A cysteine at the end of a strand is the most distinctive residue of this site, with a histidine and an arginine among its neighbours. The target is a class D sortase from an unclassified Ruminococcus, possibly a single domain of it, and the binder is an antibody Fv. Every structure here is computed, and every effect reflects a model's assessment of the interface rather than a measurement.

Target sequence: MGSLFFSNTEKNFSEKYNNIFVPVNEETKPVENKETIKLSEIEFPSYGDQFGELIIEDCQINTKLFFGDNDIALNNGVGLYNGSAIPGYGKTILIGGHNNTYFNGLKYAQTGQQILIRTSYGNYKYEITDVQIKNYNDKSAYDLAADKENLILYTCYPFDELGLTPKRCFVYAKPLSSNIQIDKTK

Starting design: VH: EVKLVESGGGLVQPGGSRKLSCAASGFTFDDYMMAWVRQAPGKGPEWVAFIFNFIEVTYYADTVTGRFTISRENAKNTLYLEMSSLRSEDTAMYYCARAEKDLDGGITFDYWGQGTSVTVSS VL: DVVMTQTPLSLPVSLGDQASISCRSSQSLLNSWGGDLLHWYLQKPGQSPKLLIYKVSDRASGVPDRFSGSGSGTDFTLKISRVEAEDLGVYFCSQSKNYPITFGGGTKLEIK

The predicted pose of the binder on its target:
């Protein structure tokens, strides 16, 4: 399972940033004096390239996280919505994925389960707080301008339906811990 | 209400440089992706560049990659386009635009400035 | 790049007529989330473009209901049920399915 999940490109990505990633099975403790990185020091990939990994053990999800949500990215993993914040920035993070592949496991999502996001600059853990089914155009589903970090995963609903549907499953999560804080000062 | 005011255009020789500015007001500038879009006379608009709001990641059309640099100063509500190695085909009206995106991937330019003209001729 | 082709290039009308403008894309604009990412802009004489319709059929704020959009996949249509003088100008379609974002060459709506 793991070897089929990680291509040569993903392995090279992980090796490049190995020193800052927290392994999936390693506990991340909140630390008041966390290491910091300036936002200007983060090296972002090109649009559509892998940005990190997203892991939800209780949902059997372990997938590539891409910088961008185009069809190529979503055919190989899950994608960071263009214009959402990144983990550690302190605003809304939106990640989308297909209901029949990489986010199929969201059908098992429940309050209290943990989400791990590994990135090129740090590892971030979240706790699921709510799961909602909403129309695709429901403006109450997310707030990109929110001033508190919040993570939202979304996919088409129902999970077993073929074709295009008007419903989305939204999984909401709050920050739990991280090993790197982002310094937004320049 | 929402206002976007471009400046810095003018006549420039081929191979020259120019820096455009866009002053934004009437909205929370930090919350929006911003773009430059240009329009040659008698032609449709051509997207030039994006800059993200929270992470200063930039994205360029192939026609300008390596020659143009988009940047922003959120503290001053100002968007910039630095243009170098200018060519006659860069002659256009340059618009500052606010980008709006929804979850379904729709990107629109919901507010445009009045534009600033750049003419590249010898 | 996705090529956007508009027809006609010029559309002379009398006030009160129905007008119909076609836009065709070189690739399907249907995304995996179930929407066609096709938008319409109007550029009135001497002005910058203004968003008119997004995602095929959703009117932007303040756009009258005499404007309607339809289509799917690669073929899209903008209709104006009763043309008024304020509707004159150049109409552009745009796609946001793939980067780069691209626009049609325009359709000029003008008085006969």
């Amino acid at each position: 399972m793991g070897s089929l999940f990680f291509s040569n490109t993903e392995k090279n990505f992980s090796e490049k940033y190995n020193n800052i990633f927290v392994p999936v099975n390693e506990e991340t403790k909140p630390v008041e004096n966390k290491e910091t990185i300036k936002l200007s020091e983060i090296e972002f990939p090109s649009y559509g390239d892998q940005f990190g990994e997203l892991i939800i053990e209780d949902c059997q999800i372990n997938t590539k996280l891409f910088f961008g949500d185009n069809d190529i990215a979503l055919n190989n993993g899950v994608g960071l919505y263009n214009g959402s914040a990144i983990p550690g920035y302190g605003k809304t993070i939106l990640i989308g994925g297909h209901n029949n592949t990489y986010f199929n496991g969201l059908k098992y999502a429940q309050t209290g389960q943990q989400i791990l996001i590994r990135t090129s600059y740090g590892n971030y853990k979240y706790e699921i707080t709510d799961v909602q089914i909403k129309n695709y155009n429901d403006k109450s589903a997310y707030d990109l301008a929110a001033d508190k970090e919040n993570l939202i995963l979304y996919t088409c609903y129902p999970f077993d339906e073929l074709g295009l549907t008007p419903k989305r499953c939204f999984v909401y999560a709050k920050p739990l811990s991280s090993n790197i804080q982002i310094d937004k000062t320049k | 209400e929402v206002k976007l005011v471009e400046s810095g255009g003018g006549l420039v020789q081929p191979g020259g440089s120019r820096k455009l500015s866009c002053a934004a007001s009437g909205f929370t500038f930090d919350d929006y992706m911003m773009a430059w879009v240009r329009q040659a006379p008698g032609k449709g608009p051509e997207w030039v560049a994006f800059i993200f709001n929270f992470i200063e990641v930039t994205y360029y059309a192939d026609t300008v990659t390596g020659r143009f640099t988009i940047s922003r100063e959120n503290a001053k509500n100002t968007l910039y386009l630095e243009m170098s190695s200018l060519r006659s085909e860069d002659t256009a009206m340059y618009y500052c635009a606010r980008a709006e995106k929804d979850l379904d991937g729709g990107i629109t330019f919901d507010y445009w400035g009045q534009g600033t003209s750049v003419t590249v001729s010898s | 790049d996705v090529v956007m082709t508009q027809t006609p290039l010029s559309l002379p009308v009398s006030l009160g007529d129905q007008a119909s403008i076609s836009c065709r894309s070189s690739q399907s604009l249907l995304n995996s989330w179930g929407g066609d990412l096709l938008h319409w802009y109007l550029q009135k004489p001497g002005q910058s473009p203004k968003l008119l319709i997004y995602k095929v059929s959703d009117r932007a704020s303040g756009v009258p209901d005499r404007f309607s959009g339809s289509g799917s996949g690669t073929d899209f249509t903008l209709k104006i049920s009763r043309v008024e003088a304020e509707d004159l100008g150049v109409y552009f379609c745009s796609q946001s399915k793939n980067y780069p974002i691209t626009f049609g060459g325009g359709t000029k709506l003008e008085i006969k």

Numbering runs sequentially along each chain, without an antibody numbering scheme. Binder residues are labelled heavy or light, and each candidate is compared with the working design, the best one so far.

We begin with heavy F54H in CDR-H2, where the phenylalanine rests against target S84, A85, Y89 and K91. Were the binder to take on this mutation, predicted binding would stay about the same. The histidine loses target S84, keeps the other contacts and makes a backbone hydrogen bond to target Y89. This loop surface seems to accept a smaller, more polar ring. The working design is unchanged.

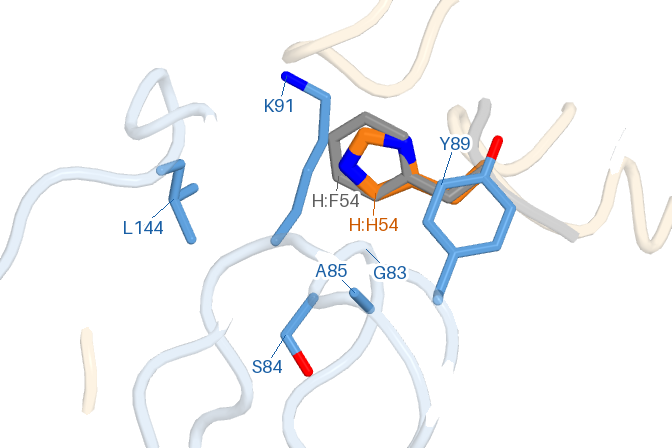
Heavy F54H beside target S84, A85, Y89 and K91, with the old side chain gray, the new one orange and the target's residues blue. These views use one predicted model apiece and draw its polar contacts as dashes; some don't hold up in repeat predictions, and the text doesn't count them.

Heavy K101F changes a CDR-H3 lysine that forms a salt bridge with target D69, lies against target Y81 and N82, and hydrogen-bonds to that tyrosine through the backbone. The variant is predicted to preserve affinity, and is not kept. Phenylalanine retains everything but the salt bridge, which suggests that the charge is dispensable.

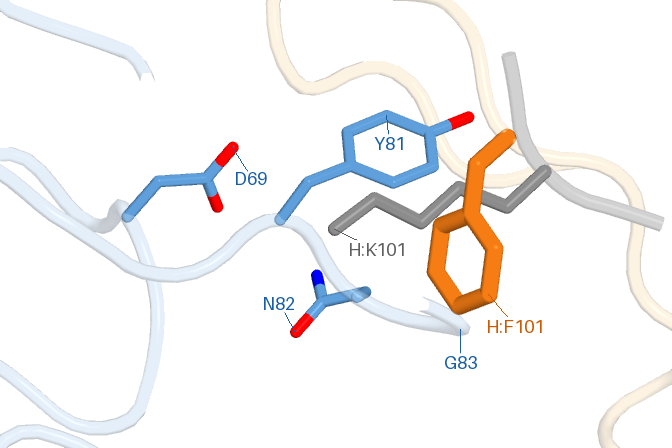
Heavy K101F with target D69, Y81 and N82.

Light G34H adds a side chain in CDR-L1, where the glycine only grazes target L164. With it in place, the modelled target is engaged about as well as before. The histidine brushes target D69, Y154 and L164, while light W33 gains target G97 and H98 and loses target R168. There is apparently room for a ring but little for it to grip, so the glycine stays.

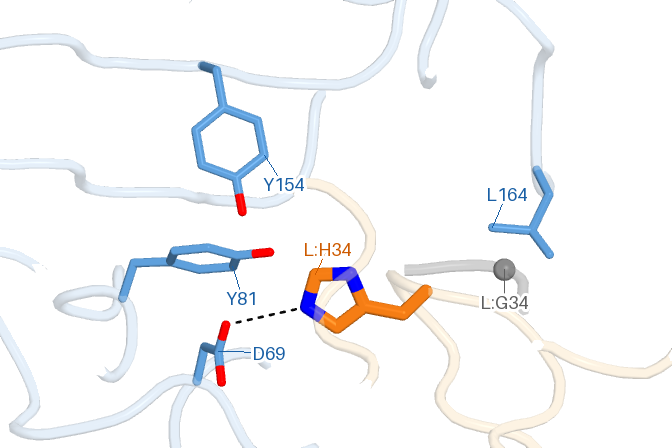
Light G34H near target D69, Y154 and L164, with the old binder laid onto the new pose.

Light S32R/G34S alters that same glycine and a serine that hydrogen-bonds to target D71. The prediction is that the pair makes the Fv bind worse, and it is dropped. The model cannot place this binder reliably, so there are no new contacts to read. A long arginine may not fit where serine did, but either mutation could be responsible.

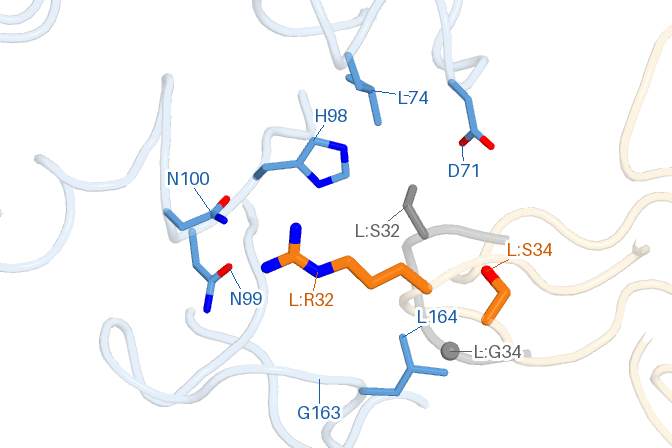
Light S32R/G34S laid onto the earlier design's pose, near target D71, H98 and L164.

Heavy A99I enlarges an alanine at the base of CDR-H3 that has no consistent contact with the target. Were the binder to adopt it, the expected result would be better binding. The isoleucine also stays clear of the target, but light S32 and W33 now reach target H98, and the tryptophan leaves target G96 and R168. The effect is presumably indirect, perhaps because a larger hydrophobic side chain supports the loops. This candidate becomes the working design.

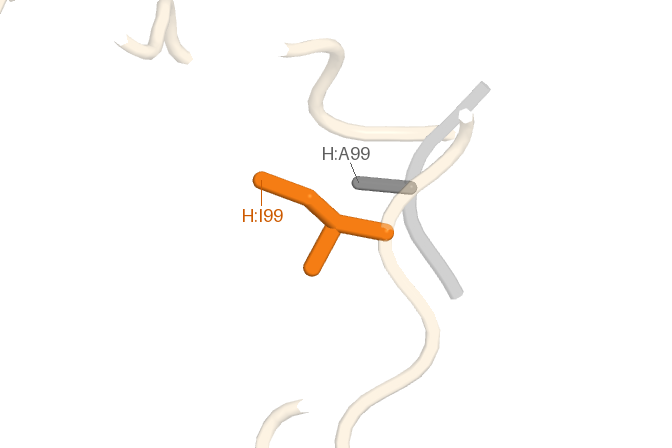
Heavy A99I, with no target residue close enough to draw.

Next comes heavy N53Y with light L30M. The CDR-H2 asparagine sits against target G83 and hydrogen-bonds to its backbone, while the CDR-L1 leucine just skims target D71. This variant is predicted to lower affinity and is set aside. The methionine remains peripheral, and the tyrosine adds contact and a hydrogen bond with target S84. However, heavy M33 loses target G83, and heavy F54 loses target K91 and its backbone bond to target Y89. The bulky ring may displace its neighbours, though neither mutation is tested alone.

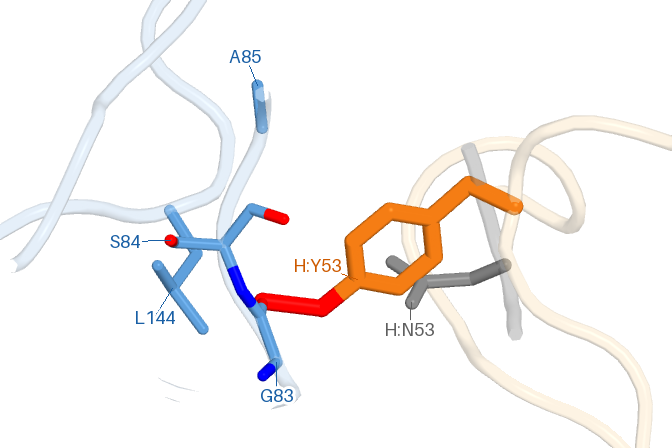
Heavy N53Y beside target G83, S84 and A85.

Heavy K101H revisits the lysine that pairs with target D69 and lies along target Y81 and N82. With histidine there, the target is predicted to be held about as well as by the working design. A hydrogen bond replaces the salt bridge, and the position's other contacts survive. As with phenylalanine, covering this patch seems to matter more than charge. The lysine remains.

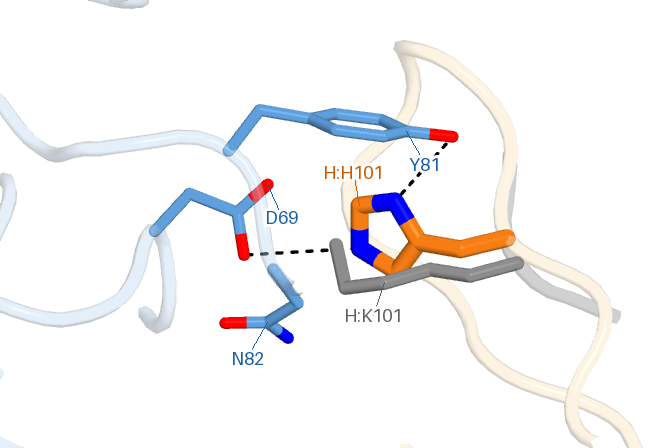
Heavy K101H with target D69, Y81 and N82.

Heavy V57M/L103F changes two hydrophobic residues. The CDR-H2 valine touches target F44 and F67. The CDR-H3 leucine nestles among target Y81, Y142, Y154 and F170, with a backbone hydrogen bond to target Y154. The computed verdict is weaker binding, so neither is kept. Methionine trades target F44 for S46, and phenylalanine loses target Y81 and the backbone bond. Heavy N53 and F54 lose hydrogen bonds too, although heavy E100 gains a salt bridge with target K139. One or both replacements may be too large for these aromatic surfaces.

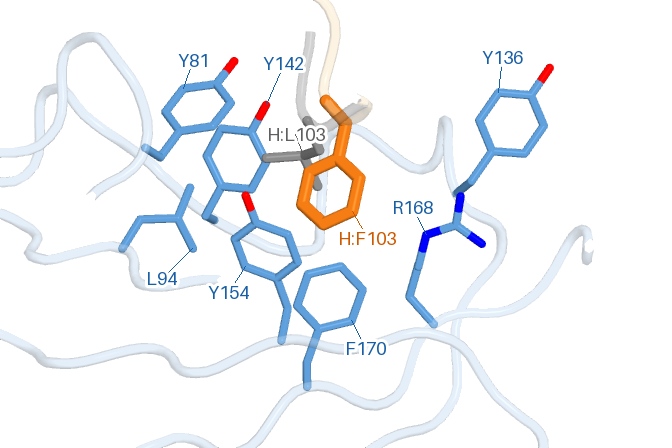
Heavy L103F among target Y81, Y142, Y154 and F170.

Heavy F52Y/D104E modifies a CDR-H2 ring lying against target F67 and N82, and a CDR-H3 aspartate paired with target R168. Were the binder to take on both, predicted binding would improve. The new residues keep the same partners, so the contacts do not explain the gain. An added hydroxyl near an asparagine and a longer reach toward an arginine are both plausible contributors. The pair enters the working design.

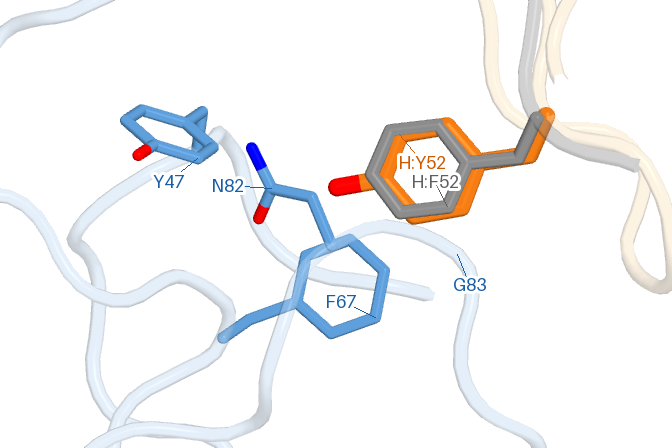
Heavy F52Y beside target F67 and N82.

Light I101Y replaces a CDR-L3 isoleucine that makes no lasting contact with the target. The variant is expected to leave affinity about where it is. Tyrosine finds no partner either, probably because the position lies outside the interface, and it is not carried forward.

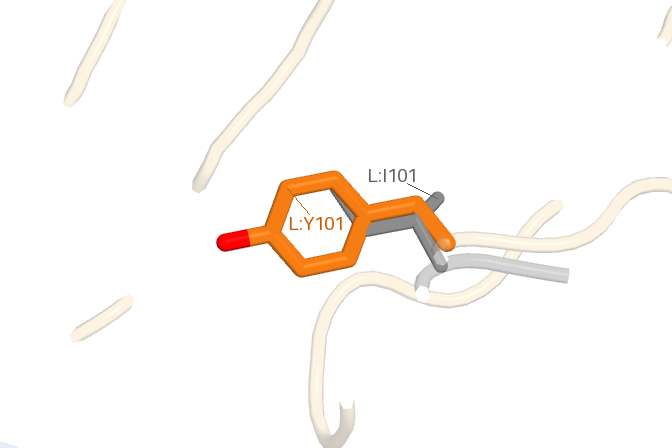
Light I101Y, with no target residue near enough to show.

Heavy D31V/E56D changes two acids, in CDR-H1 and CDR-H2 respectively. In the starting model they formed salt bridges with target K91 and K186, but in the working design heavy D31 rests against target A145 and heavy E56 has no regular partner. With both mutations in place, the modelled target is engaged better. Valine touches target L144 as well as A145, while the new aspartate stays unengaged. A nonpolar side chain plausibly suits this hydrophobic spot, though its share of the gain is not isolated. Both mutations are carried forward.

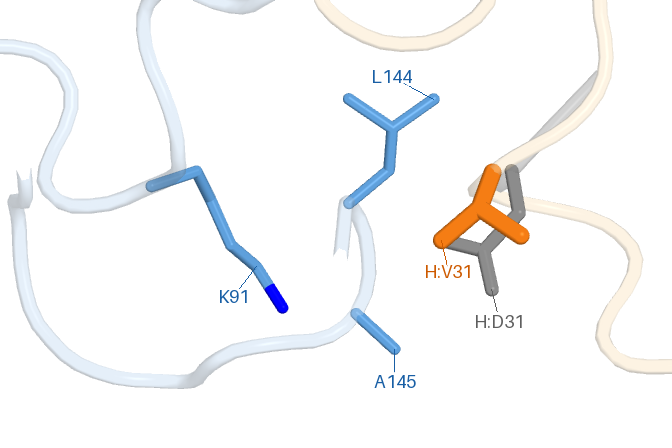
Heavy D31V near target K91, L144 and A145.

Heavy K101H with light I101Y combines two earlier mutations, at the lysine contacting target D69, Y81 and N82 and at the unengaged isoleucine. The prediction is that the Fv binds much as before. The histidine holds target Y81 and N82 without bonding to target D69, and the tyrosine again stays out of contact. These changes appear as neutral together as apart, and the working design stands.

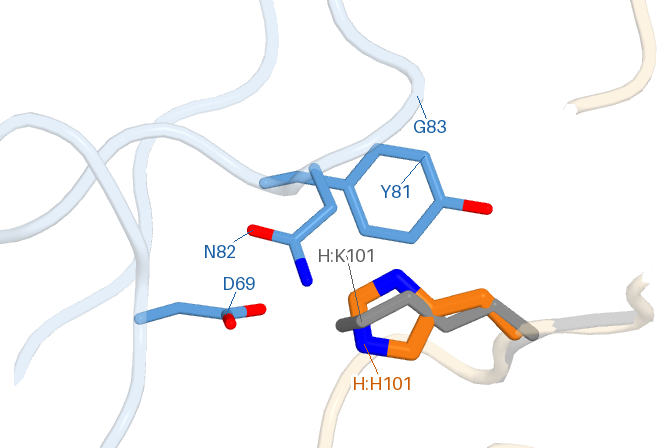
Heavy K101H alongside target D69, Y81 and N82.

Heavy Y52F/L103G alters the tyrosine that touches target F67 and N82, now with a hydrogen bond to the latter, and the leucine surrounded by target Y81, Y142, Y154 and F170. Were the binder to take on this pair, the result would be a large predicted loss of binding, so it is discarded. Phenylalanine keeps the packing but lacks the hydrogen bond. Glycine retains only the backbone bond to target Y154, and heavy I55 loses target I86. Since earlier working designs carried heavy F52, the emptied aromatic pocket is the likelier cause, though the two changes are not separated.

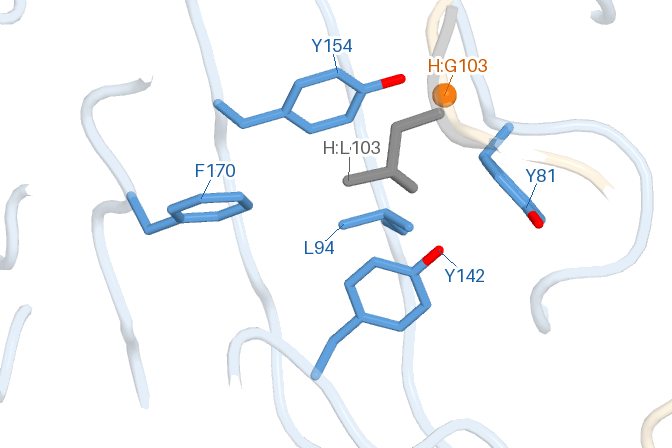
Heavy L103G among target Y81, Y142, Y154 and F170.

Heavy K101H with light N98E changes the lysine beside target D69, Y81 and N82, along with a CDR-L3 asparagine that has no stable target partner. This variant is predicted to preserve affinity and is not adopted. The histidine again gives up only target D69, and the glutamate seems too remote from the target to matter.

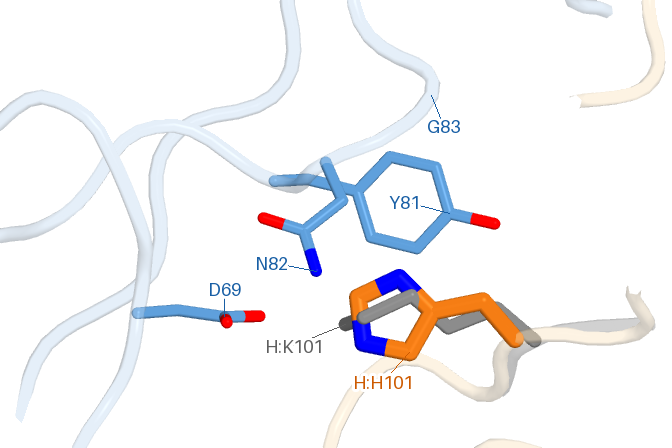
Heavy K101H next to target D69, Y81 and N82.

The best design overall carries heavy D31V/F52Y/E56D/A99I/D104E and the original light chain. It is predicted to bind far better than the start, and its interface is modelled with confidence.

Final design: VH: EVKLVESGGGLVQPGGSRKLSCAASGFTFDVYMMAWVRQAPGKGPEWVAFIYNFIDVTYYADTVTGRFTISRENAKNTLYLEMSSLRSEDTAMYYCARIEKDLEGGITFDYWGQGTSVTVSS VL: DVVMTQTPLSLPVSLGDQASISCRSSQSLLNSWGGDLLHWYLQKPGQSPKLLIYKVSDRASGVPDRFSGSGSGTDFTLKISRVEAEDLGVYFCSQSKNYPITFGGGTKLEIK

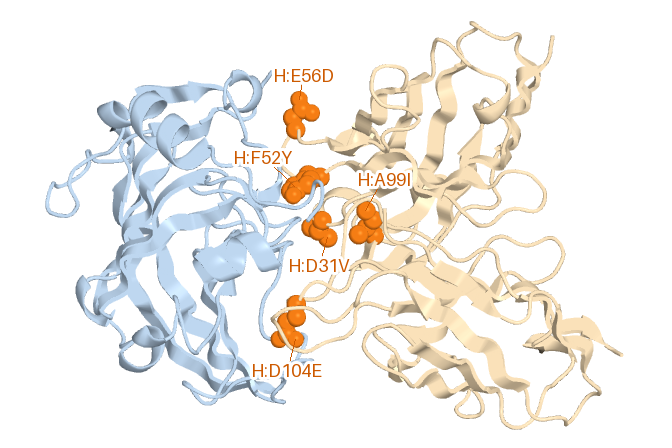
The whole final complex, with the target pale blue, the binder pale orange and the side chains that differ from the start as orange spheres.

For this target, the predictions favor hydrophobic side chains fitted to its aromatic patches. Leucine at heavy 103 fills the pocket of target Y81, Y142, Y154 and F170, while heavy I55 and V57 cover target F44 and F67. Heavy Y59 and light Y99 meet target Y47, and light W33 lies against target H98, Y154 and C156. The best model also has tyrosine at heavy 52 bonding to target N82, a nonpolar residue at heavy 31 beside target L144, and isoleucine behind the interface at heavy 99.

Around these, the models favor an acid at heavy 104 for target R168, asparagine at heavy 53 for the backbone of target G83, and light S32 and K97 for target D71. Heavy 54 accepts either ring tried, and heavy 101 needs no positive charge. Avoid stripping the side chain from heavy 103, and be wary of extra bulk there or at heavy 53, heavy 57 and light 32, remembering that each of these warnings comes from a paired mutation.